Substitutions in a minibinder against a ribosomal RNA adenine methylase protein

The target was the ribosomal RNA adenine methylase transferase N-terminal domain-containing protein from Pseudomonadota.

Target sequence: MNWDLLVFLKAWARSPRKVGAVIPSSPILAKAMAEQVELIPGQLVVELGAGTGAVTRALVERGIRPQDLIVIEMDPVFCSRLRQRFPQLQILNIDATRLEPVLRRHHIDSVDTIVSSLPLLSLDRKSQNAILRQSFRLLGGHGAFIQYTYGVGSPIHNRFYKGLGLSGQRISQIWRNMPPATIWRYRHK

Starting binder sequence: MNPAFQAFLAEQLALFRRDIERAVERYGPPGTEEDRERIRRFIKKMRSNFMSRVSIWLELNIDDGEEIEAFAREAEAAFDAMVEEVLRAF

Predicted complex (target, then binder):
Amino acid sequence: MNWDLLVFLKAWARSPRKVGAVIPSSPILAKAMAEQVELIPGQLVVELGAGTGAVTRALVERGIRPQDLIVIEMDPVFCSRLRQRFPQLQILNIDATRLEPVLRRHHIDSVDTIVSSLPLLSLDRKSQNAILRQSFRLLGGHGAFIQYTYGVGSPIHNRFYKGLGLSGQRISQIWRNMPPATIWRYRHK
Amino acid sequence: MNPAFQAFLAEQLALFRRDIERAVERYGPPGTEEDRERIRRFIKKMRSNFMSRVSIWLELNIDDGEEIEAFAREAEAAFDAMVEEVLRAF
Repeated sequence: MNWDLLVFLKAWARSPRKVGAVIPSSPILAKAMAEQVELIPGQLVVELGAGTGAVTRALVERGIRPQDLIVIEMDPVFCSRLRQRFPQLQILNIDATRLEPVLRRHHIDSVDTIVSSLPLLSLDRKSQNAILRQSFRLLGGHGAFIQYTYGVGSPIHNRFYKGLGLSGQRISQIWRNMPPATIWRYRHK
Repeated sequence: MNPAFQAFLAEQLALFRRDIERAVERYGPPGTEEDRERIRRFIKKMRSNFMSRVSIWLELNIDDGEEIEAFAREAEAAFDAMVEEVLRAF
């Protein structure tokens, strides 16, 4: 059993509502997610919902440079553990619905890739709208949003496709993940 | 003097110095005007990224607004000096 899963279950037992009852990414899924990220010096990558850091670790193992990655996690316990594991990474303990104003306060007006482990379909509509609108404003016409979901359908609700003018592509199916997962990339049309 | 800030600053300067050095090695002299413009754009991007990282660190670690402003100015000057040093070496 993965000790990251044990940490997640322990946090879940303490605050089920805050953690959202979502199983952390497996190492296979995390590696597949990291493979979708283009690692170009100076191009900023933002990770949403890092949790126990499975995708974070996969990005680091692929060679992402600390100065190119900003990690977003709402749970302070996960943030503390992420900081211990990745002392060179900047880890922000914030709600992803506050992404854009926080980044702008620090003079970050655009990012090149967003990698999300958030359970978008499980979030309320106001939170989904806030996260997606802010994300695609930051990404602009050139950036990409990478998201996994368990199952075969798009993790982004159809109303947001049309309202935001998004083009979505299913990139990978991870059959050996339990449950099976798919990875999606979204861009502005 | 803030030893934690000085350690953070030294670490960040080292990371970004390597970025600048690699770009100059790849596109620097003798180079075309297009290569020089590519280097200028990259340095501008790195400067922005560097200052953003400093801004985040200061918000998380320093309470006093006047100290934050002073440390940010120090970091900006140190970055510019590092870039000048790298460009002069090539």

None of these binders was made or assayed, so every structure and effect on binding described here is a prediction.

Variant 1. Arg53Leu, in the binder's second helix, was predicted to bind more weakly than the starting design. Arginine had hydrogen-bonded to the backbone of the target's Pro66 and Gln88 while lying against Gln67 and Gln90. Leucine kept the packing but lost the hydrogen bonds, including one from its own backbone to Gln90, suggesting that filling this space was not enough.

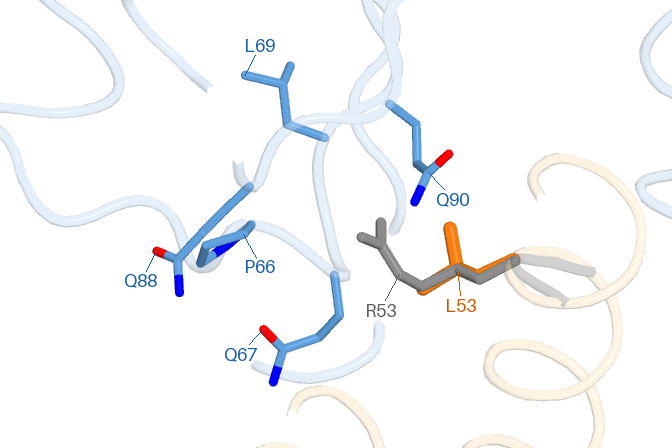
Arg53Leu, with the old side chain in gray, the new one in orange, and target residues including Pro66, Gln67, Gln88 and Gln90 in blue. Dashes in these pictures mark polar contacts in a single prediction; some don't hold up in repeat predictions, and the text doesn't count them.

Variant 2. The calculation strongly disfavored Ser52Glu, also in the second helix. Serine had made a hydrogen bond to the backbone of the target's His106 and rested against Ile108. With glutamate, the binder could not be placed reliably, perhaps because the longer, charged side chain needed more room and could not donate that bond.

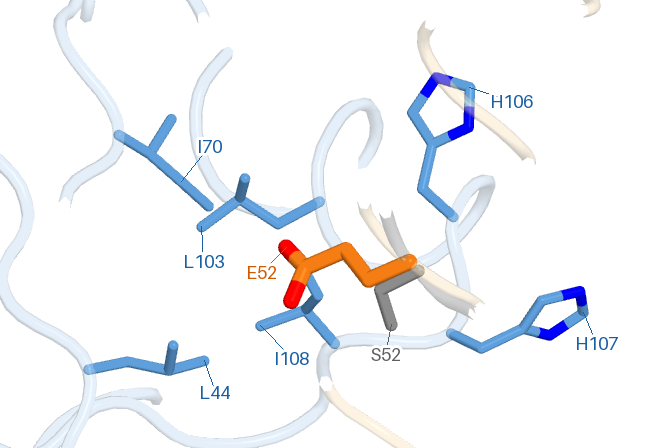
Ser52Glu laid onto the earlier design's pose, near the target's His106, His107 and Ile108.

Variant 3. Ile56His, a turn farther along the helix, left predicted binding about the same and was not kept. Isoleucine had touched the target's Gln90 and His106, whereas histidine touched Gln90 and Ile91. Elsewhere, the binder's Met51 reached the target's His107, and Lys45 replaced Asn49 in bonding to the backbone of the target's Gly42. Such gains and losses may have cancelled out.

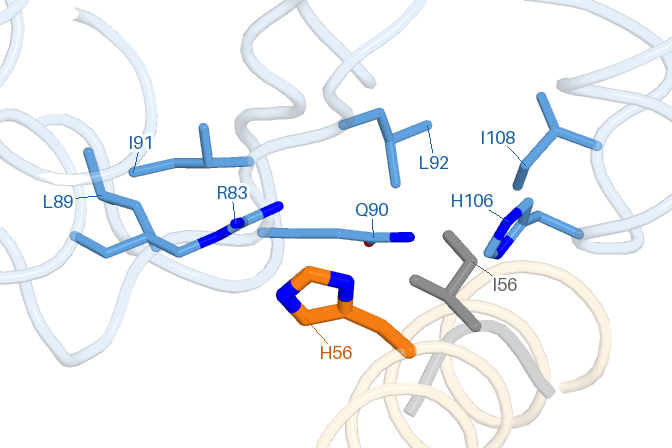
Ile56His with the target's Gln90, Ile91, Leu92 and His106.

Variant 4. Lys45Tyr, earlier in the second helix, was expected to hurt binding severely. Lysine had formed a salt bridge with the target's Asp112 and lain against Gly42. The tyrosine variant had no dependable modelled position, plausibly because a bulky, neutral ring could not replace the charge pairing.

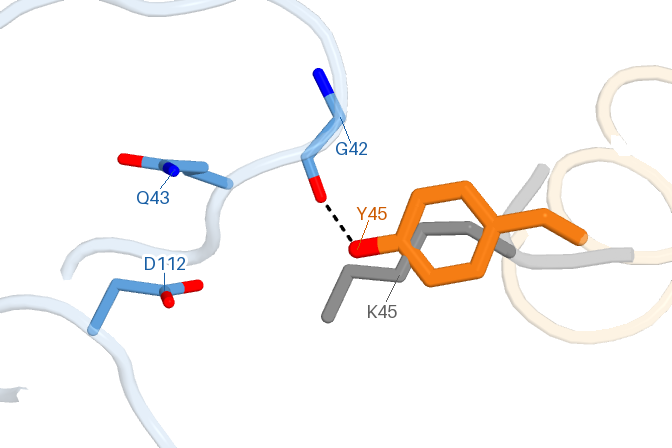
Lys45Tyr beside the target's Gly42, Gln43 and Asp112.

Variant 5. Leu15Val, in the first helix, was predicted to bind more tightly and became the best design so far. Both side chains lay against the target's Gln67. In the second helix, Arg53 gained a hydrogen bond to the target's Gln90 and Ile56 reached its Ile70, although Asn49 lost touch with its Leu44. The shorter valine may have let the binder settle differently against the surface.

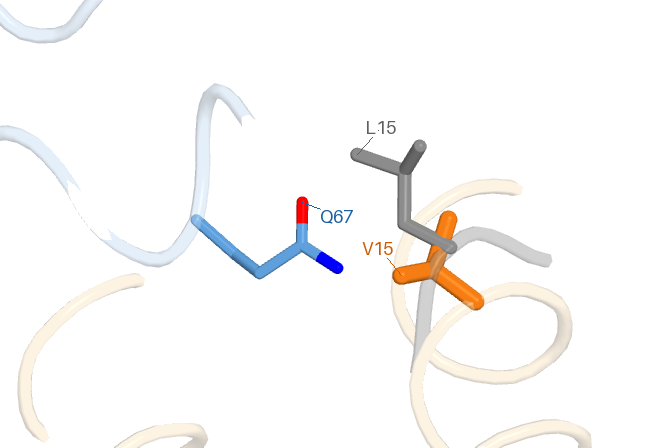
Leu15Val next to the target's Gln67.

Variant 6. Ile56Gln, made with Val15 now in place, was strongly disfavored by the calculation. Glutamine stayed against the target's Gln90 and hydrogen-bonded to the backbone of Ile91, but gave up isoleucine's packing with Ile70 and His106. Histidine had caused a similar rearrangement without a penalty, so the contacts alone did not explain the size of this loss.

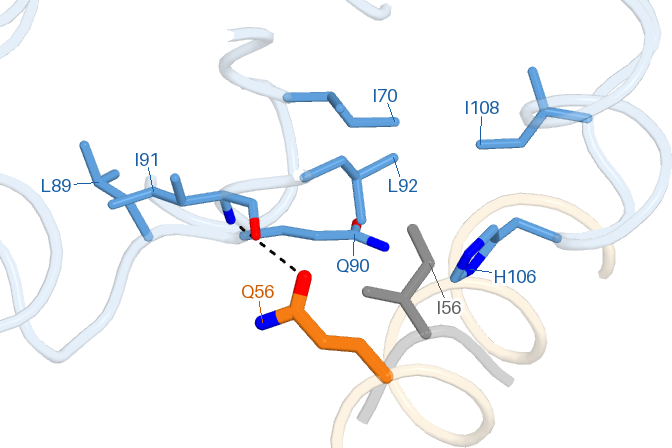
Ile56Gln among the target's Ile70, Gln90, Ile91 and His106.

Variant 7. With Phe8Ile in the first helix, the design was predicted to bind more weakly. Phenylalanine had only grazed the target's Gln90, and isoleucine made no lasting contact. However, the binder's Ser52 lost its bond to the target's His106 backbone, and Ile56 parted from the target's Ile70. The ring may have helped indirectly, by holding the helices in position.

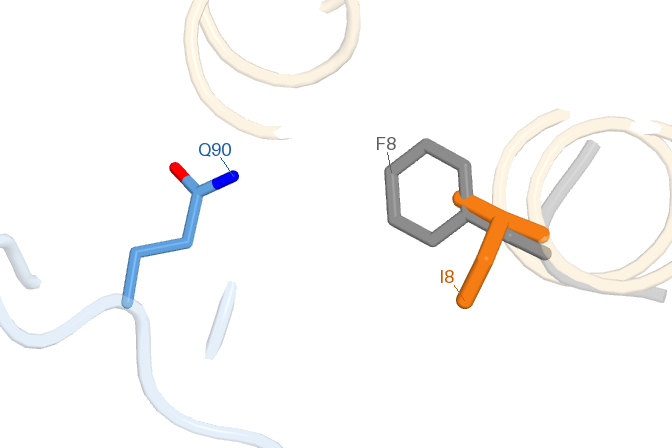
Phe8Ile with the target's Gln90.

Variant 8. Ser55Pro, in the second helix, was expected to hurt binding greatly. Serine had rested against the target's His106 and hydrogen-bonded to it, but the proline variant yielded no trustworthy arrangement of the complex. Proline lacks both the hydroxyl and the backbone amide hydrogen, so it probably disturbed the helix as well as removing the bond.

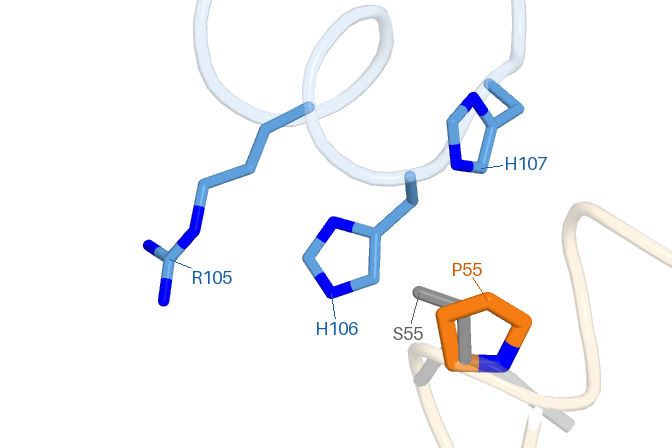
Ser55Pro near the target's Arg105, His106 and His107.

Variant 9. Ile56Arg was predicted to bind far more weakly. Isoleucine had fitted among the target's Ile70, Gln90 and His106, whereas with arginine the binder's placement became uncertain. A long, positively charged side chain was probably hard to accommodate in this partly nonpolar spot.

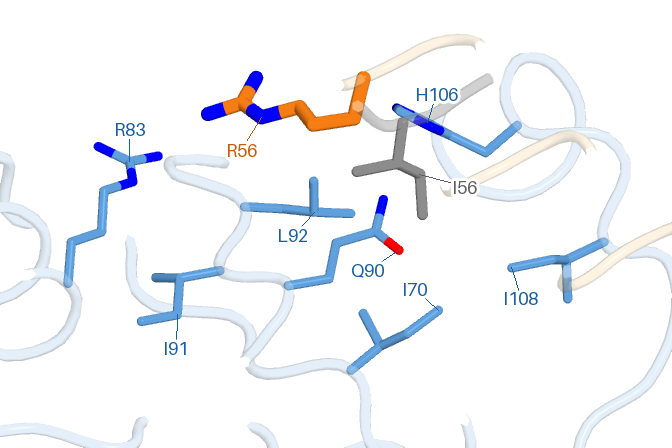
Ile56Arg with the target's Ile70, Arg83, Gln90 and His106.

Variant 10. The calculation heavily disfavored Glu59Leu, farther along the second helix. Glutamate had formed a salt bridge with the target's Arg105 and had both touched and hydrogen-bonded to His106. Leucine can supply neither the charge nor the hydrogen bond, which may explain why no convincing bound position emerged.

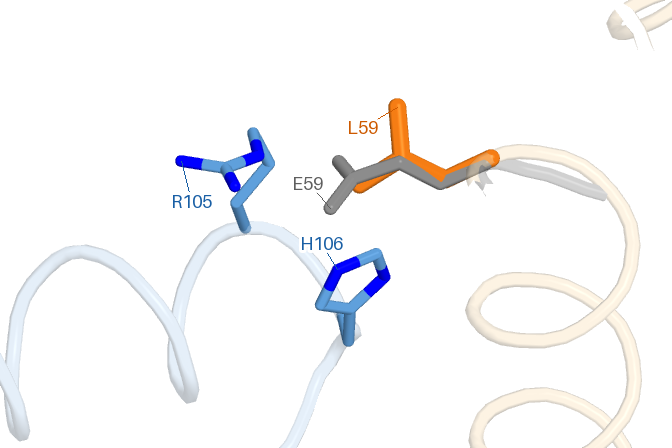
Glu59Leu laid onto the earlier design's pose, beside the target's Arg105 and His106.

Variant 11. Arg22Phe, in the first helix, was expected to hurt binding. The binder's arginine had sat near the target's Arg65, a potentially repulsive pairing. Phenylalanine removed that charge but found no stable contact, and the binder's Arg53 lost a hydrogen bond to the target's Gln90. A large nonpolar ring may have been a poor fit where the target offered it no partner.

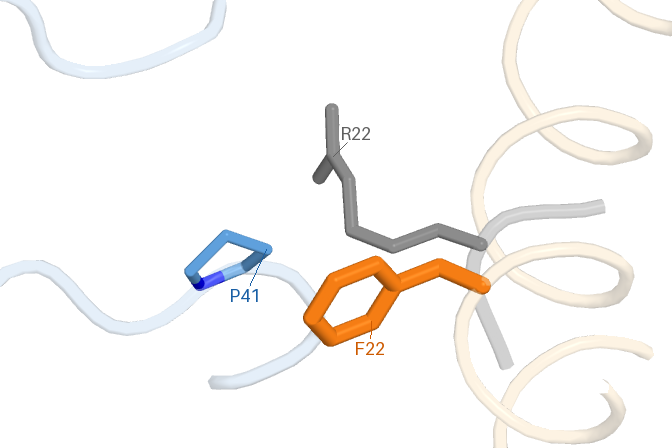
Arg22Phe with the target's Pro41.

Variant 12. Phe16Met, also in the first helix, was predicted to bind more weakly. Phenylalanine had leaned against the target's Gln67, a contact that methionine did not maintain, and the binder's Arg53 again lost a hydrogen bond to the target's Gln90. The broad, rigid ring seemed to provide support that a flexible chain could not.

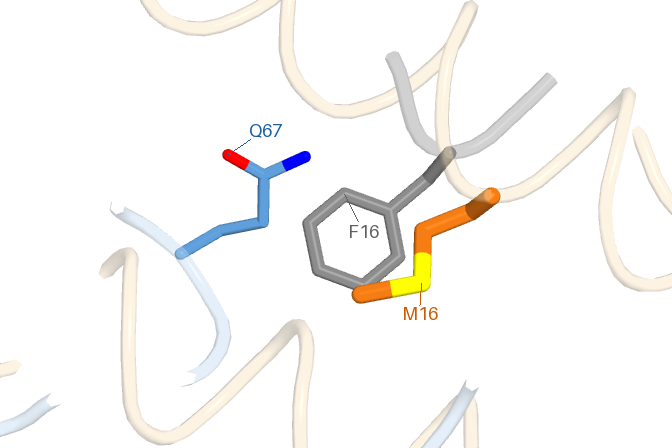
Phe16Met beside the target's Gln67.

Variant 13. Arg22Gln made no appreciable difference to predicted binding and was not carried forward. Glutamine removed the positive charge near the target's Arg65 and made no persistent contact of its own. Taken with the phenylalanine result, this suggested that the neighboring like charges cost little.

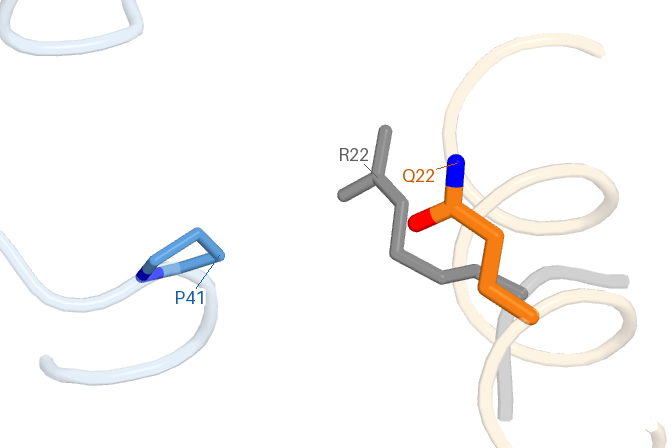
Arg22Gln with the target's Pro41.

Variant 14. Ser55Ala was disfavored by the calculation. Alanine lost serine's hydrogen bond to the target's His106 and only brushed that residue. Because alanine suits a helix well, this variant pointed more cleanly than proline did to a contribution from the hydroxyl itself.

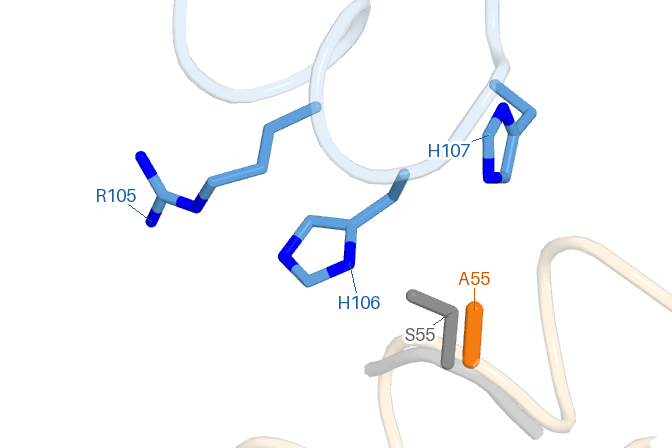
Ser55Ala near the target's Arg105, His106 and His107.

Variant 15. Gln12Asp, in the first helix, was expected to help binding, and it joined Val15 in the best design so far. Glutamine had made no lasting contact, whereas aspartate lay against the target's Gln67 and hydrogen-bonded to it. The binder's Val15 also reached the target's Arg65, while Arg53 lost hydrogen bonds to the target's Gln90 and the backbone of Gln88. The short carboxylate, a good hydrogen bond acceptor, apparently gained more than this rearrangement cost.

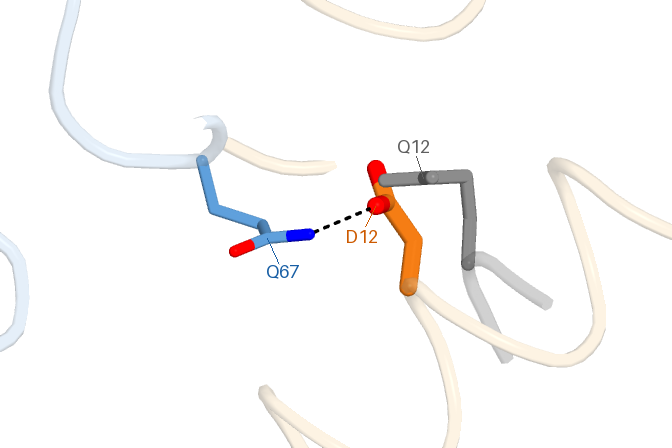
Gln12Asp next to the target's Gln67.

Variant 16. Ile56Ser, tried in the design carrying Asp12 and Val15, was predicted to bind about equally well, so isoleucine stayed. Serine gave up contact with the target's Ile70 and His106 but hydrogen-bonded to Gln90. The binder's Ser52 also gained bonds to that glutamine as Arg53 let go of it. New polar contacts may have offset the lost packing.

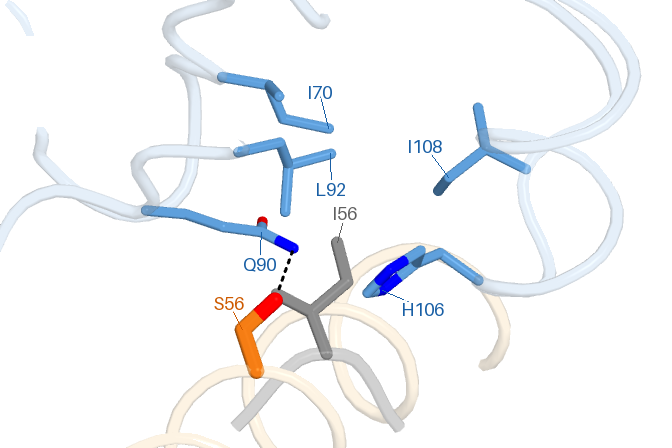
Ile56Ser among the target's Ile70, Gln90 and His106.

Variant 17. Arg53Lys was predicted to bind much more weakly. Lysine kept the positive charge and the packing against the target's Gln67 and Gln90, but bonded to the backbone of Gln88 instead of Pro66. The binder's Ile56 and Leu60 also lost touch with the target's Ile70 and Leu92, respectively. Since leucine had lost the Pro66 bond too, arginine's reach and hydrogen-bonding geometry probably mattered more than charge alone.

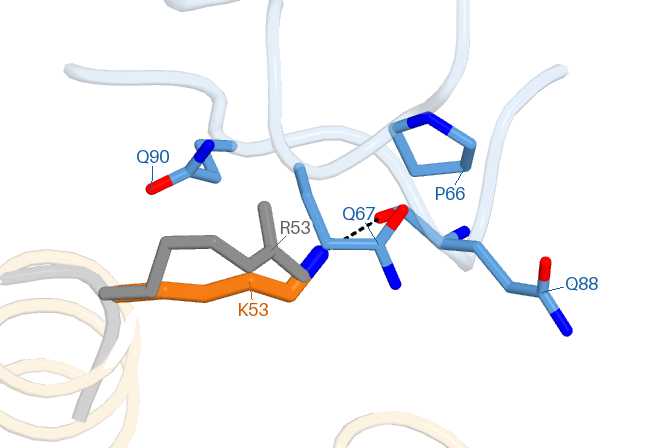
Arg53Lys with the target's Pro66, Gln67, Gln88 and Gln90.

Variant 18. Val15Leu, which restored the starting residue while keeping Asp12, was disfavored by the calculation. Leucine still touched the target's Gln67 but no longer Arg65. The binder's Asp12 lost its hold on Gln67, and Lys45 lost its bond to the target's Gly42 backbone. This supported the idea that the smaller valine let other residues approach their partners.

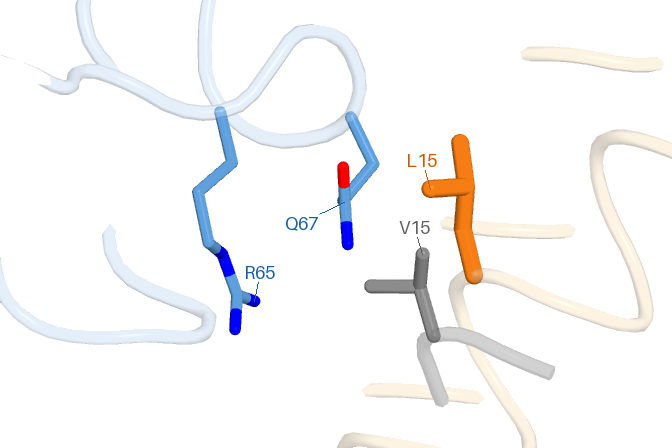
Val15Leu beside the target's Arg65 and Gln67.

The best design overall carried Leu15Val and Gln12Asp. It was predicted to bind far more tightly than the starting design, and its interface was modelled with confidence.

Final binder sequence: MNPAFQAFLAEDLAVFRRDIERAVERYGPPGTEEDRERIRRFIKKMRSNFMSRVSIWLELNIDDGEEIEAFAREAEAAFDAMVEEVLRAF

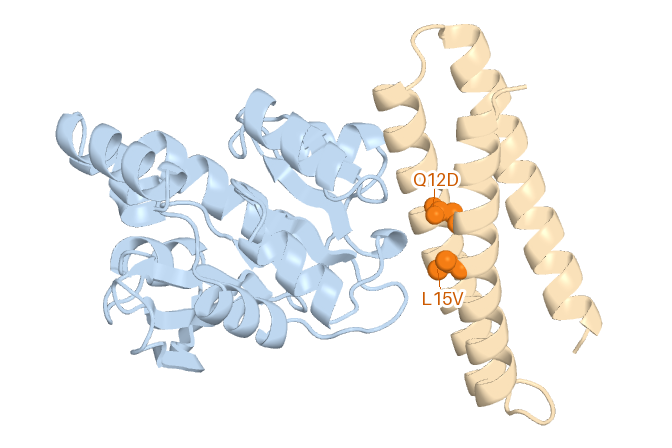
The whole final complex, with the target in pale blue, the binder in pale orange, and the side chains changed by Gln12Asp and Leu15Val as orange spheres.

Against this target, the predictions favored a first helix fitted around the target's Arg65 and Gln67. That meant an aspartate to accept a hydrogen bond at binder position 12, a compact valine at 15 and an aromatic ring at 16. Phenylalanine was also preferred to isoleucine at 8, despite little direct contact. The binder's Asp19 paired with the target's Arg65 but was never varied, and removing the positive charge at 22 brought no predicted gain.

On the second helix, the predictions favored lysine at 45 and glutamate at 59, opposite the target's Asp112 and Arg105. They also favored small hydroxyl side chains at 52 and 55 for the target's His106, and arginine at 53 for the backbone of its Pro66. Binder position 56 accepted isoleucine, histidine or serine, but not the longer, flexible glutamine or arginine. The other changes they most clearly argued against were removing the charge at 45 or 59, putting glutamate at 52 or proline at 55, and treating lysine as a stand-in for Arg53.